The target is a bacterial TonB C-terminal domain-containing protein.

Target sequence: MTPASASAGYLKNPAPEYPSLAMRRGWEGTVLLRVHVLASGKPGDIQIQKSSGRDQLDDAALAAVKRWSFVPAKQGDVAQDGWVSVPIDFKIK

Starting binder sequence: QPPRRLSARAFRRRARRIARELGFEVVRAGDDPVVARSADGTKMVFMRQQAVIVGFMLDDDEFERYLAAQ

Predicted starting complex, target first:
Amino acid sequence: MTPASASAGYLKNPAPEYPSLAMRRGWEGTVLLRVHVLASGKPGDIQIQKSSGRDQLDDAALAAVKRWSFVPAKQGDVAQDGWVSVPIDFKIK
Amino acid sequence: QPPRRLSARAFRRRARRIARELGFEVVRAGDDPVVARSADGTKMVFMRQQAVIVGFMLDDDEFERYLAAQ
């Protein structure tokens, strides 16, 4: 079984923009997302496995990853649903 | 003011910490990217875009495609 993964075309999977409010407030942190990758390669449900501690950062990560492309998990040559973890770290300095 | 891009040193330090927290060990730490591997051989590639670090889990085929595109 081949697990789900991010697309090799990672240039089409842009990082989230740092939210303006978070930048002004000096908020930083790491969001860990768990992404349900559908057999089509599109993301389905996206769960926050570990919050950054700030909704603004968590929401920015979710908004960006919803538009990403993934490679689905496979059993032999048959695509199937799978899950992948995506860490996103916001750091001002 | 716009966010500054992370220095290579800060990027490597933070990527190593994130990798360790997820059970990955860094196996390559250049200026960009940082590559880490789990015990089962799964690879995670960390990249920086300005003030944000993103980790991408890649299987072997996707990792080879990533390298070929560099």

Every structure and outcome below is a computer prediction, with nothing measured in the laboratory.

## Candidate 1: Leu22Phe and Thr42Gln

With Leu22Phe and Thr42Gln in the binder, predicted binding is weaker. Position 22, in the first helix, rests on target Leu32 and Pro87 before and after, so the larger ring finds no new partner. Neither residue at 42, in the third strand, holds a steady contact. Binder Glu21 gains a salt bridge to target Lys50, leaving the decline unexplained. The starting design remains the template, the best design so far and the basis for the next swaps.

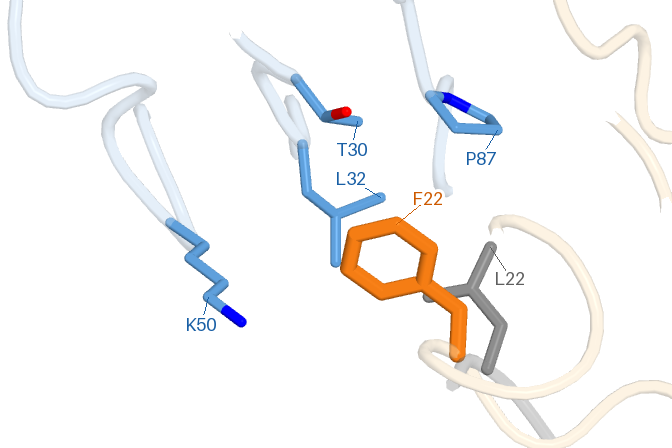
Leu22Phe near target Leu32, Lys50 and Pro87, with the old side chain gray, the new one orange and target residues blue. These views use one predicted model apiece and draw its polar contacts as dashes; the text follows the consensus of the predictions, so the two can differ.

## Candidate 2: Gln49Arg and Met57Lys

Gln49Arg with Met57Lys is predicted to weaken binding greatly, and no reliable complex emerges. In the template, Gln49 of the third strand hydrogen-bonds to the backbone of target Ala15. Met57, in the fourth strand, lies against target Val84 and Ser85 and makes a backbone hydrogen bond with target Ala6. A charge may sit poorly beside that valine, though either swap could be responsible.

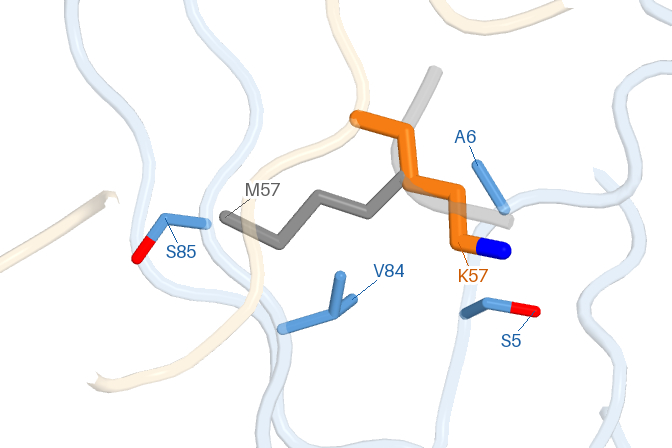
Met57Lys with target Ala6, Val84 and Ser85.

## Candidate 3: Ala51Ser and Met57Pro

Predicted binding is far weaker after Ala51Ser and Met57Pro, and the binder's placement is uncertain. The template's Ala51, in a loop, touches target Tyr18 and bonds backbone to backbone with target Lys91. Serine adds a hydroxyl to this close contact, while proline restricts the backbone at 57. This pair alone cannot show which matters.

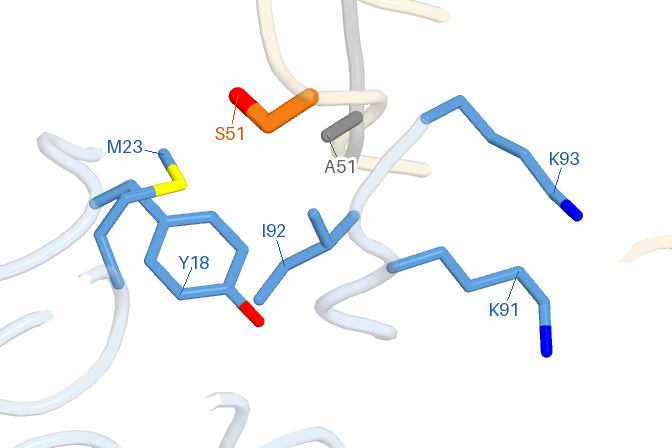
Ala51Ser with target Tyr18 and Lys91.

## Candidate 4: Val54Ile and Asp59Ile

Val54Ile and Asp59Ile weaken predicted binding and leave no dependable pose. Binder Val54, in the fourth strand, nestles against target Ala15, Trp68 and Ile88, where an extra carbon may not fit. Alternatively, the loop at 59, which touches target Thr2, may prefer a polar residue.

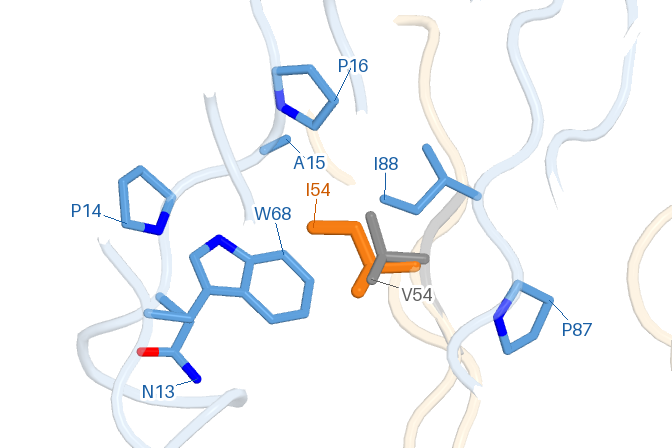
Val54Ile with target Ala15, Trp68 and Ile88.

## Candidate 5: Met44Tyr and Met57Pro

Met44Tyr with Met57Pro is predicted to strengthen binding, and this becomes the template. In the third strand, Tyr44 keeps methionine's contact with target Pro87, adds packing against target Ser85 and hydrogen-bonds to that residue's backbone. Tyrosine suits such a site because it offers both a flat surface and a hydroxyl.

Binder Pro57 retains the backbone bond to target Ala6, which must use proline's carbonyl, and fits against target Ala6, Val84 and Val86. Target Pro87 also gains binder Phe46 as a neighbor while losing binder Ile18. The swaps share the credit, but proline is evidently acceptable here, which casts suspicion on Ser51 in candidate 3.

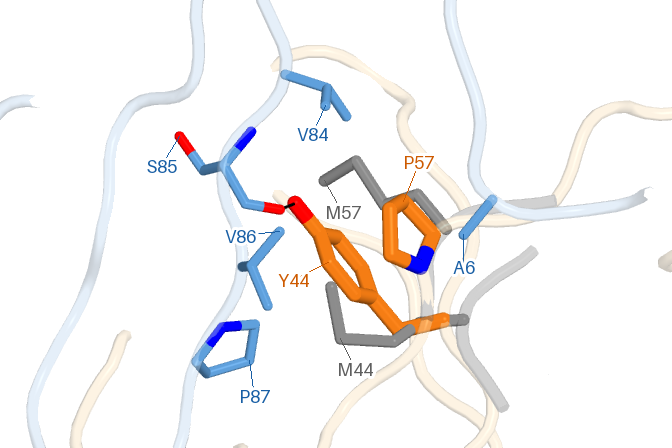
Met57Pro and Met44Tyr with target Ala6, Val84, Ser85, Val86 and Pro87.

## Candidate 6: Tyr44Arg and Pro57Val

Predicted binding falls sharply with Tyr44Arg and Pro57Val, and the complex is poorly defined. Arginine puts a flexible, charged chain where the binder's aromatic ring covered target Ser85 and Pro87. Valine stays nonpolar but gives up proline's rigidity beside target Val84 and Val86. Either loss could matter.

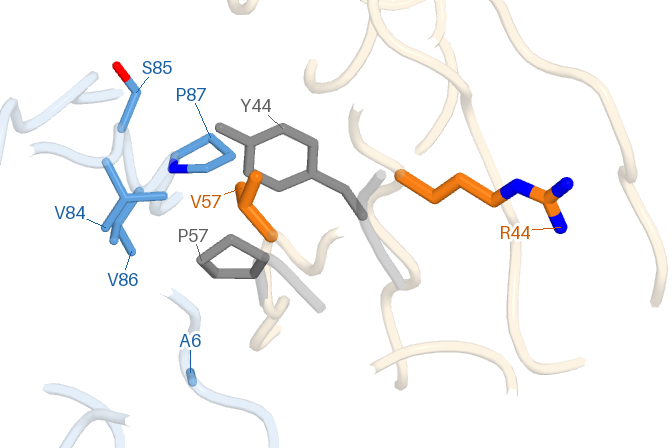
Pro57Val and Tyr44Arg laid onto the earlier design's pose, with target Ala6, Val84, Ser85 and Pro87.

## Candidate 7: Tyr44Glu and Leu58Phe

Tyr44Glu and Leu58Phe also make predicted binding much weaker, with no trustworthy pose. Binder Leu58, a loop residue touching target Tyr10, becomes bulkier. Since both charges have now fared badly at 44, the surface around target Pro87 may need an uncharged cover, although neither charge is tested alone.

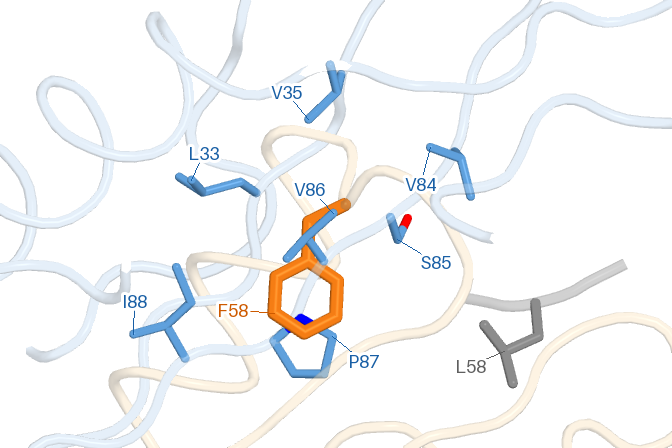
Leu58Phe laid onto the earlier design's pose, with target Val84 through Ile88.

## Candidate 8: Ile18Lys and Val52Ile

The pair Ile18Lys and Val52Ile is predicted to weaken binding severely, and the binder has no clear position. Ile18, in the first helix, lies against target Asp89. Lysine could in principle pair with that acid, but it sacrifices a branched nonpolar side chain. Meanwhile, enlarging Val52 in the fourth strand may crowd target Ala15 and Phe90.

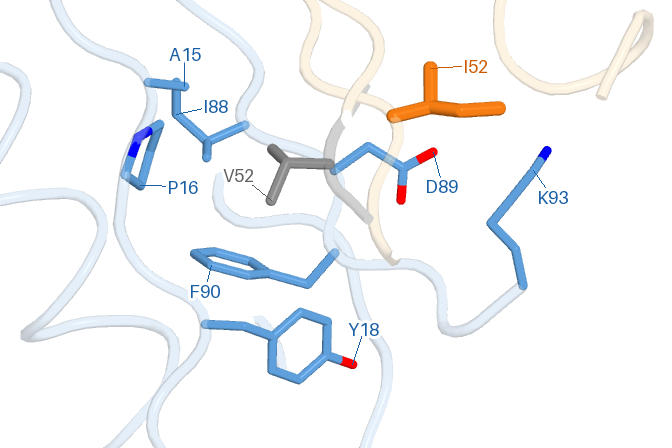
Val52Ile with target Ala15 and Phe90.

## Candidate 9: Leu22Lys and Phe46Gln

With Leu22Lys and Phe46Gln, predicted binding is far weaker and no convincing complex forms. Binder Leu22 and Phe46, the latter in the third strand, both cover target Pro87, and Leu22 also reaches target Leu32. These nonpolar target side chains offer no hydrogen bonds to lysine or glutamine, so the swaps probably spoil a hydrophobic patch.

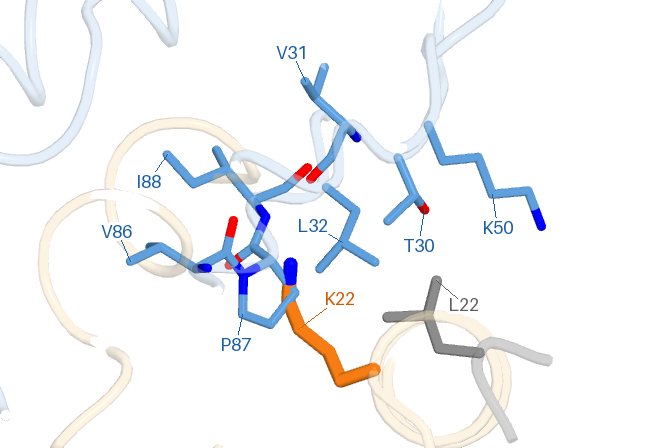
Leu22Lys laid onto the earlier design's pose, with target Leu32 and Pro87.

## Candidate 10: Phe24Tyr and Asp59Trp

Phe24Tyr and Asp59Trp bring a large drop in predicted binding and an unresolved pose. Both are in binder loops. Phe24 only grazes target Pro87, whereas Asp59 in this template hydrogen-bonds to target Ser7. Tryptophan's bulk may disrupt that polar contact, but the added hydroxyl at 24 cannot be ruled out.

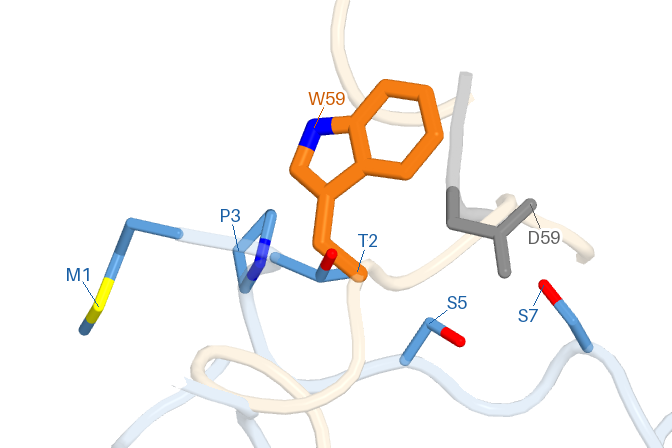
Asp59Trp laid onto the earlier design's pose, with target Thr2, Ser5 and Ser7.

## Candidate 11: Arg14Asn and Thr42Gln

Predicted binding is stronger with Arg14Asn and Thr42Gln, and both are carried forward. In the first helix, Asn14 keeps arginine's contact with target Lys91 but loses its salt bridge to target Asp89. Binder Arg17 takes over that bridge, despite lying near the like charge of target Lys91.

Binder Gln42 settles against target Val84, which the shorter threonine hardly reached. That reach may help, but the same swap made no steady contact in candidate 1, so its value may depend on its neighbors.

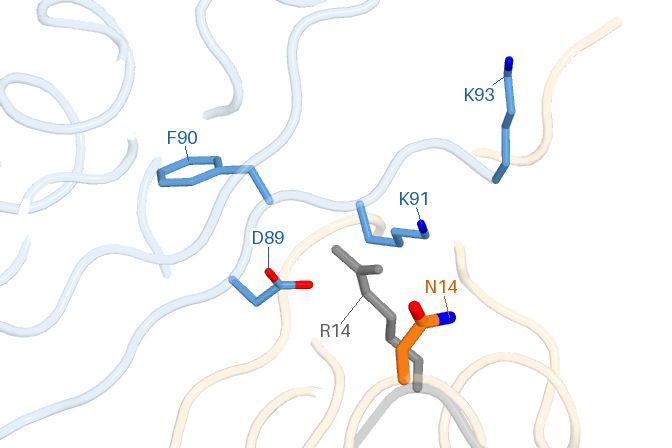
Arg14Asn with target Asp89 and Lys91.

## Candidate 12: Ile18Asn and Phe56Tyr

Ile18Asn and Phe56Tyr are predicted to weaken binding. Binder Asn18 gains a hydrogen bond to target Thr30. In the fourth strand, Tyr56 bonds to the backbone of target Asn13 and stays on target Trp68, but loses phenylalanine's contact with target Ala8. Binder Met47 also leaves that alanine. Polar groups must shed water to form such bonds, which may repay neither that cost nor the lost packing.

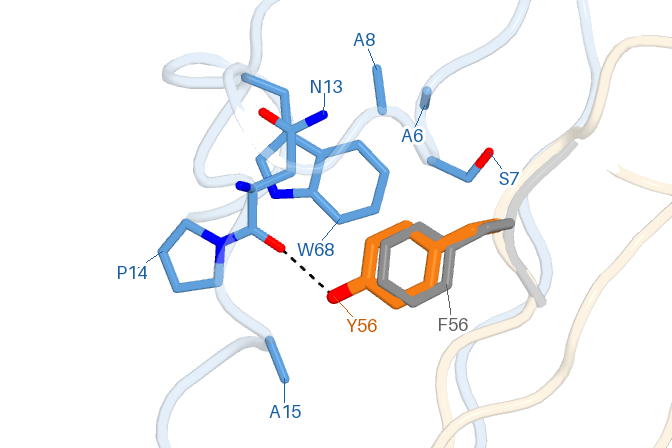
Phe56Tyr with target Ala8, Asn13 and Trp68.

## Candidate 13: Pro33Tyr and Asp59Thr

Predicted binding is essentially unchanged by Pro33Tyr and Asp59Thr, so the template stays. Binder loop position 33 has no lasting target contact with either residue. At 59, aspartate now merely brushes target Ser5, and threonine brushes target Pro3 and Ser5. A small polar replacement seems tolerable at this edge.

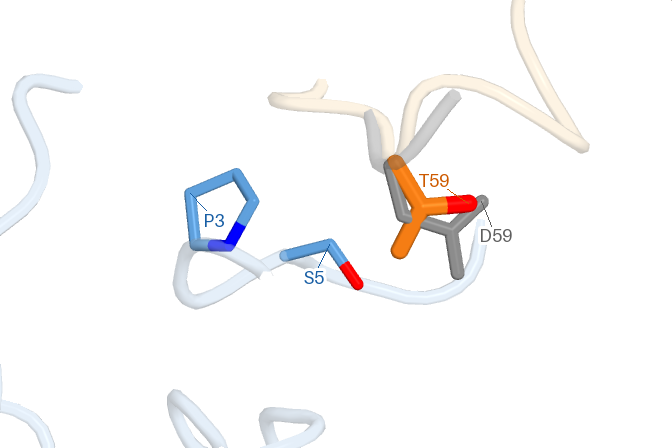
Asp59Thr with target Pro3 and Ser5.

## Candidate 14: Ala51Glu and Pro57Glu

Ala51Glu with Pro57Glu makes predicted binding much weaker, without a credible pose. One acid replaces the binder's methyl group against target Tyr18, and the other replaces its ring against target Val84 and Val86. Both sites lie beside backbone bonds between the chains, where burying a charge is likely to be costly.

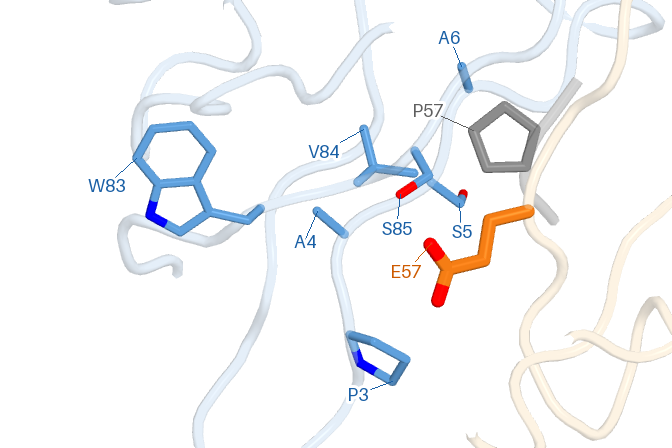
Pro57Glu with target Ser5, Ala6 and Val84.

## Candidate 15: Glu25Arg and Gln49Arg

Glu25Arg and Gln49Arg strengthen predicted binding, giving a new template. Position 25, in the binder's first strand, has no steady target contact either way. Arg49 still touches target Ala15, but its hydrogen bond now goes to the backbone of target Ala8. Arginine's long chain and hydrogen-bond donors suit an exposed backbone carbonyl.

Binder Glu62, in the second helix, also gains bonds to target Ser7 and the Ala8 backbone. Securing this loop may explain the gain, though the charge reversal at 25 could contribute. The result also points to Lys57 as the likelier problem in candidate 2.

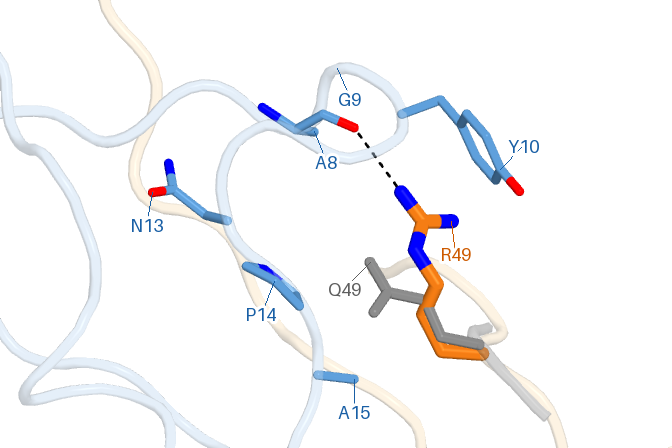
Gln49Arg with target Ala8, Tyr10 and Ala15.

## Candidate 16: Ser38Asp and Tyr66Leu

After Ser38Asp and Tyr66Leu, predicted binding is weaker. Position 38, in the second strand, stays clear of the target. In the second helix, Tyr66 rests on target Ala8, whereas leucine only skims target Tyr10. Binder Arg49 and Phe56 lose their hold on target Ala8 too, while binder Val45 and Met47 pick up target Tyr10. The aromatic ring may help keep this loop in its favored position.

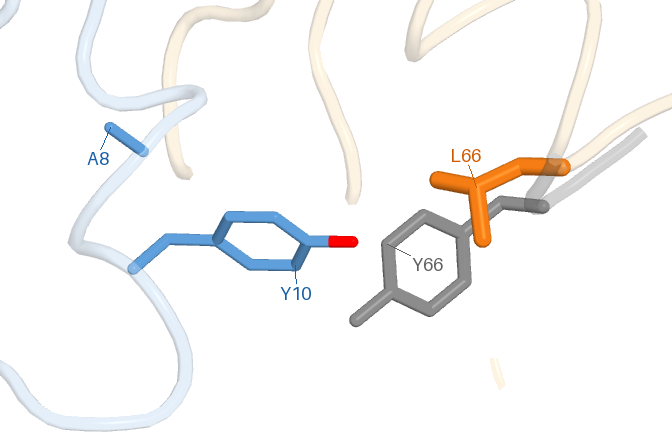
Tyr66Leu with target Ala8 and Tyr10.

## Candidate 17: Ile18Leu and Pro57His

Ile18Leu and Pro57His are predicted to weaken binding. Binder residue 18 moves from target Asp89 to Thr30. His57 keeps the backbone bond with target Ala6 and adds a bond to the backbone of target Ala4, but trades packing on target Ala6 and Val86 for Pro3 and Ser5. Binder Arg49 again loses its bond to target Ala8, turning to target Tyr10. The new contacts seem a poor exchange for the old.

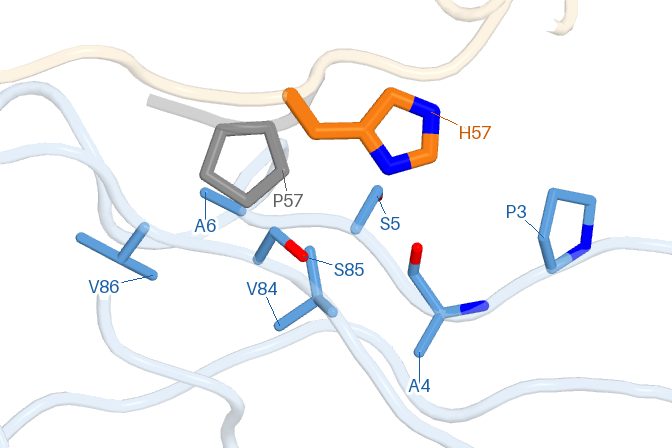
Pro57His with target Ala4, Ala6, Val84 and Val86.

## Candidate 18: Val45Ala and Phe46Arg

Predicted binding is far weaker with Val45Ala and Phe46Arg, and the pose is unreliable. Both lie in the binder's third strand. Val45 scarcely meets target Ala8, though trimming it could loosen the fold. Phe46 covers target Pro87, and as in candidate 9, replacing it with a polar side chain is a plausible cause.

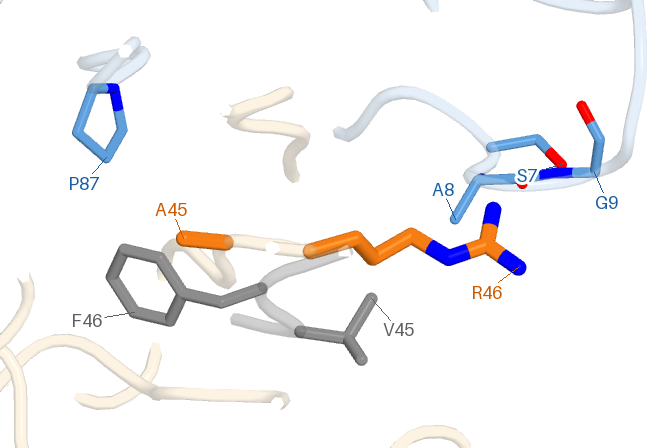
Phe46Arg and Val45Ala laid onto the earlier design's pose, with target Ala8 and Pro87.

## Candidate 19: Gly55Met and Pro57Ala

Gly55Met and Pro57Ala greatly weaken predicted binding, leaving no well-defined complex. Binder Gly55, in the fourth strand, makes a backbone hydrogen bond with target Pro87, and a long side chain may obstruct that close approach. Alanine at 57 also offers less surface to target Val84 and Val86.

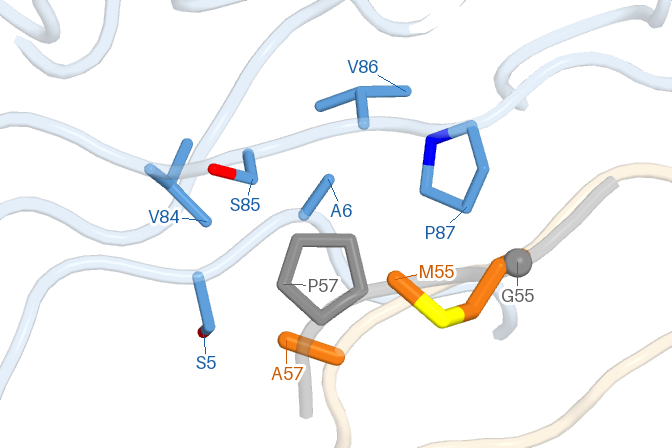
Pro57Ala and Gly55Met with target Ala6, Val84, Val86 and Pro87.

## What the predictions favor

Candidate 15 is the best design overall, with a confidently modelled interface and far stronger predicted binding than the start. It carries Arg14Asn, Glu25Arg, Thr42Gln, Met44Tyr, Gln49Arg and Met57Pro.

Final binder sequence: QPPRRLSARAFRRNARRIARELGFRVVRAGDDPVVARSADGQKYVFMRRQAVIVGFPLDDDEFERYLAAQ

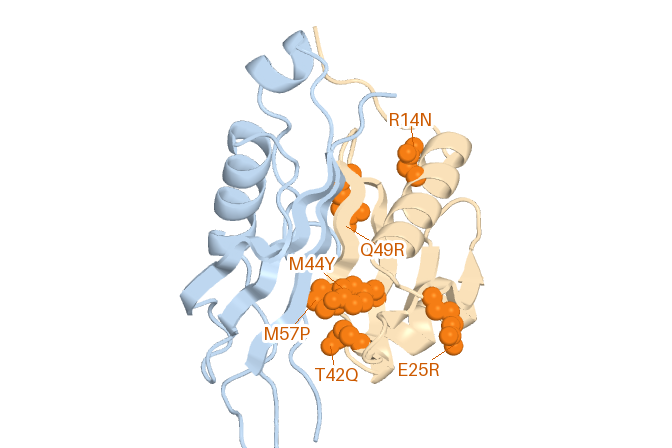
The final complex, with the target pale blue, the binder pale orange and side chains that differ from the start as orange spheres.

Because swaps come in pairs, preferences at single positions remain inferences. The predictions favor a binder whose Ala51, Ile53, Gly55 and Pro57 make backbone hydrogen bonds with target Lys91, Asp89, Pro87 and Ala6, respectively. Along this stretch they favor small residues at 51 and 55, valines at 52 and 54 against target Phe90 and Trp68, and proline at 57 against target Val84 and Val86.

Target Pro87 is best covered by binder Leu22, Tyr44 and Phe46, with the tyrosine also bonding to the backbone of target Ser85 and binder Gln42 reaching target Val84. Target Asp89 is met by binder Arg17 and Ile18. The target loop at Ser7 and Ala8 is held by aromatic packing from binder Phe56 and Tyr66 and by hydrogen bonds from binder Arg49 and Glu62.

The predictions argue against charges at binder positions 22, 44, 46, 51 and 57, extra bulk along the closely paired strand, and new hydrogen bonds that come at the expense of existing packing.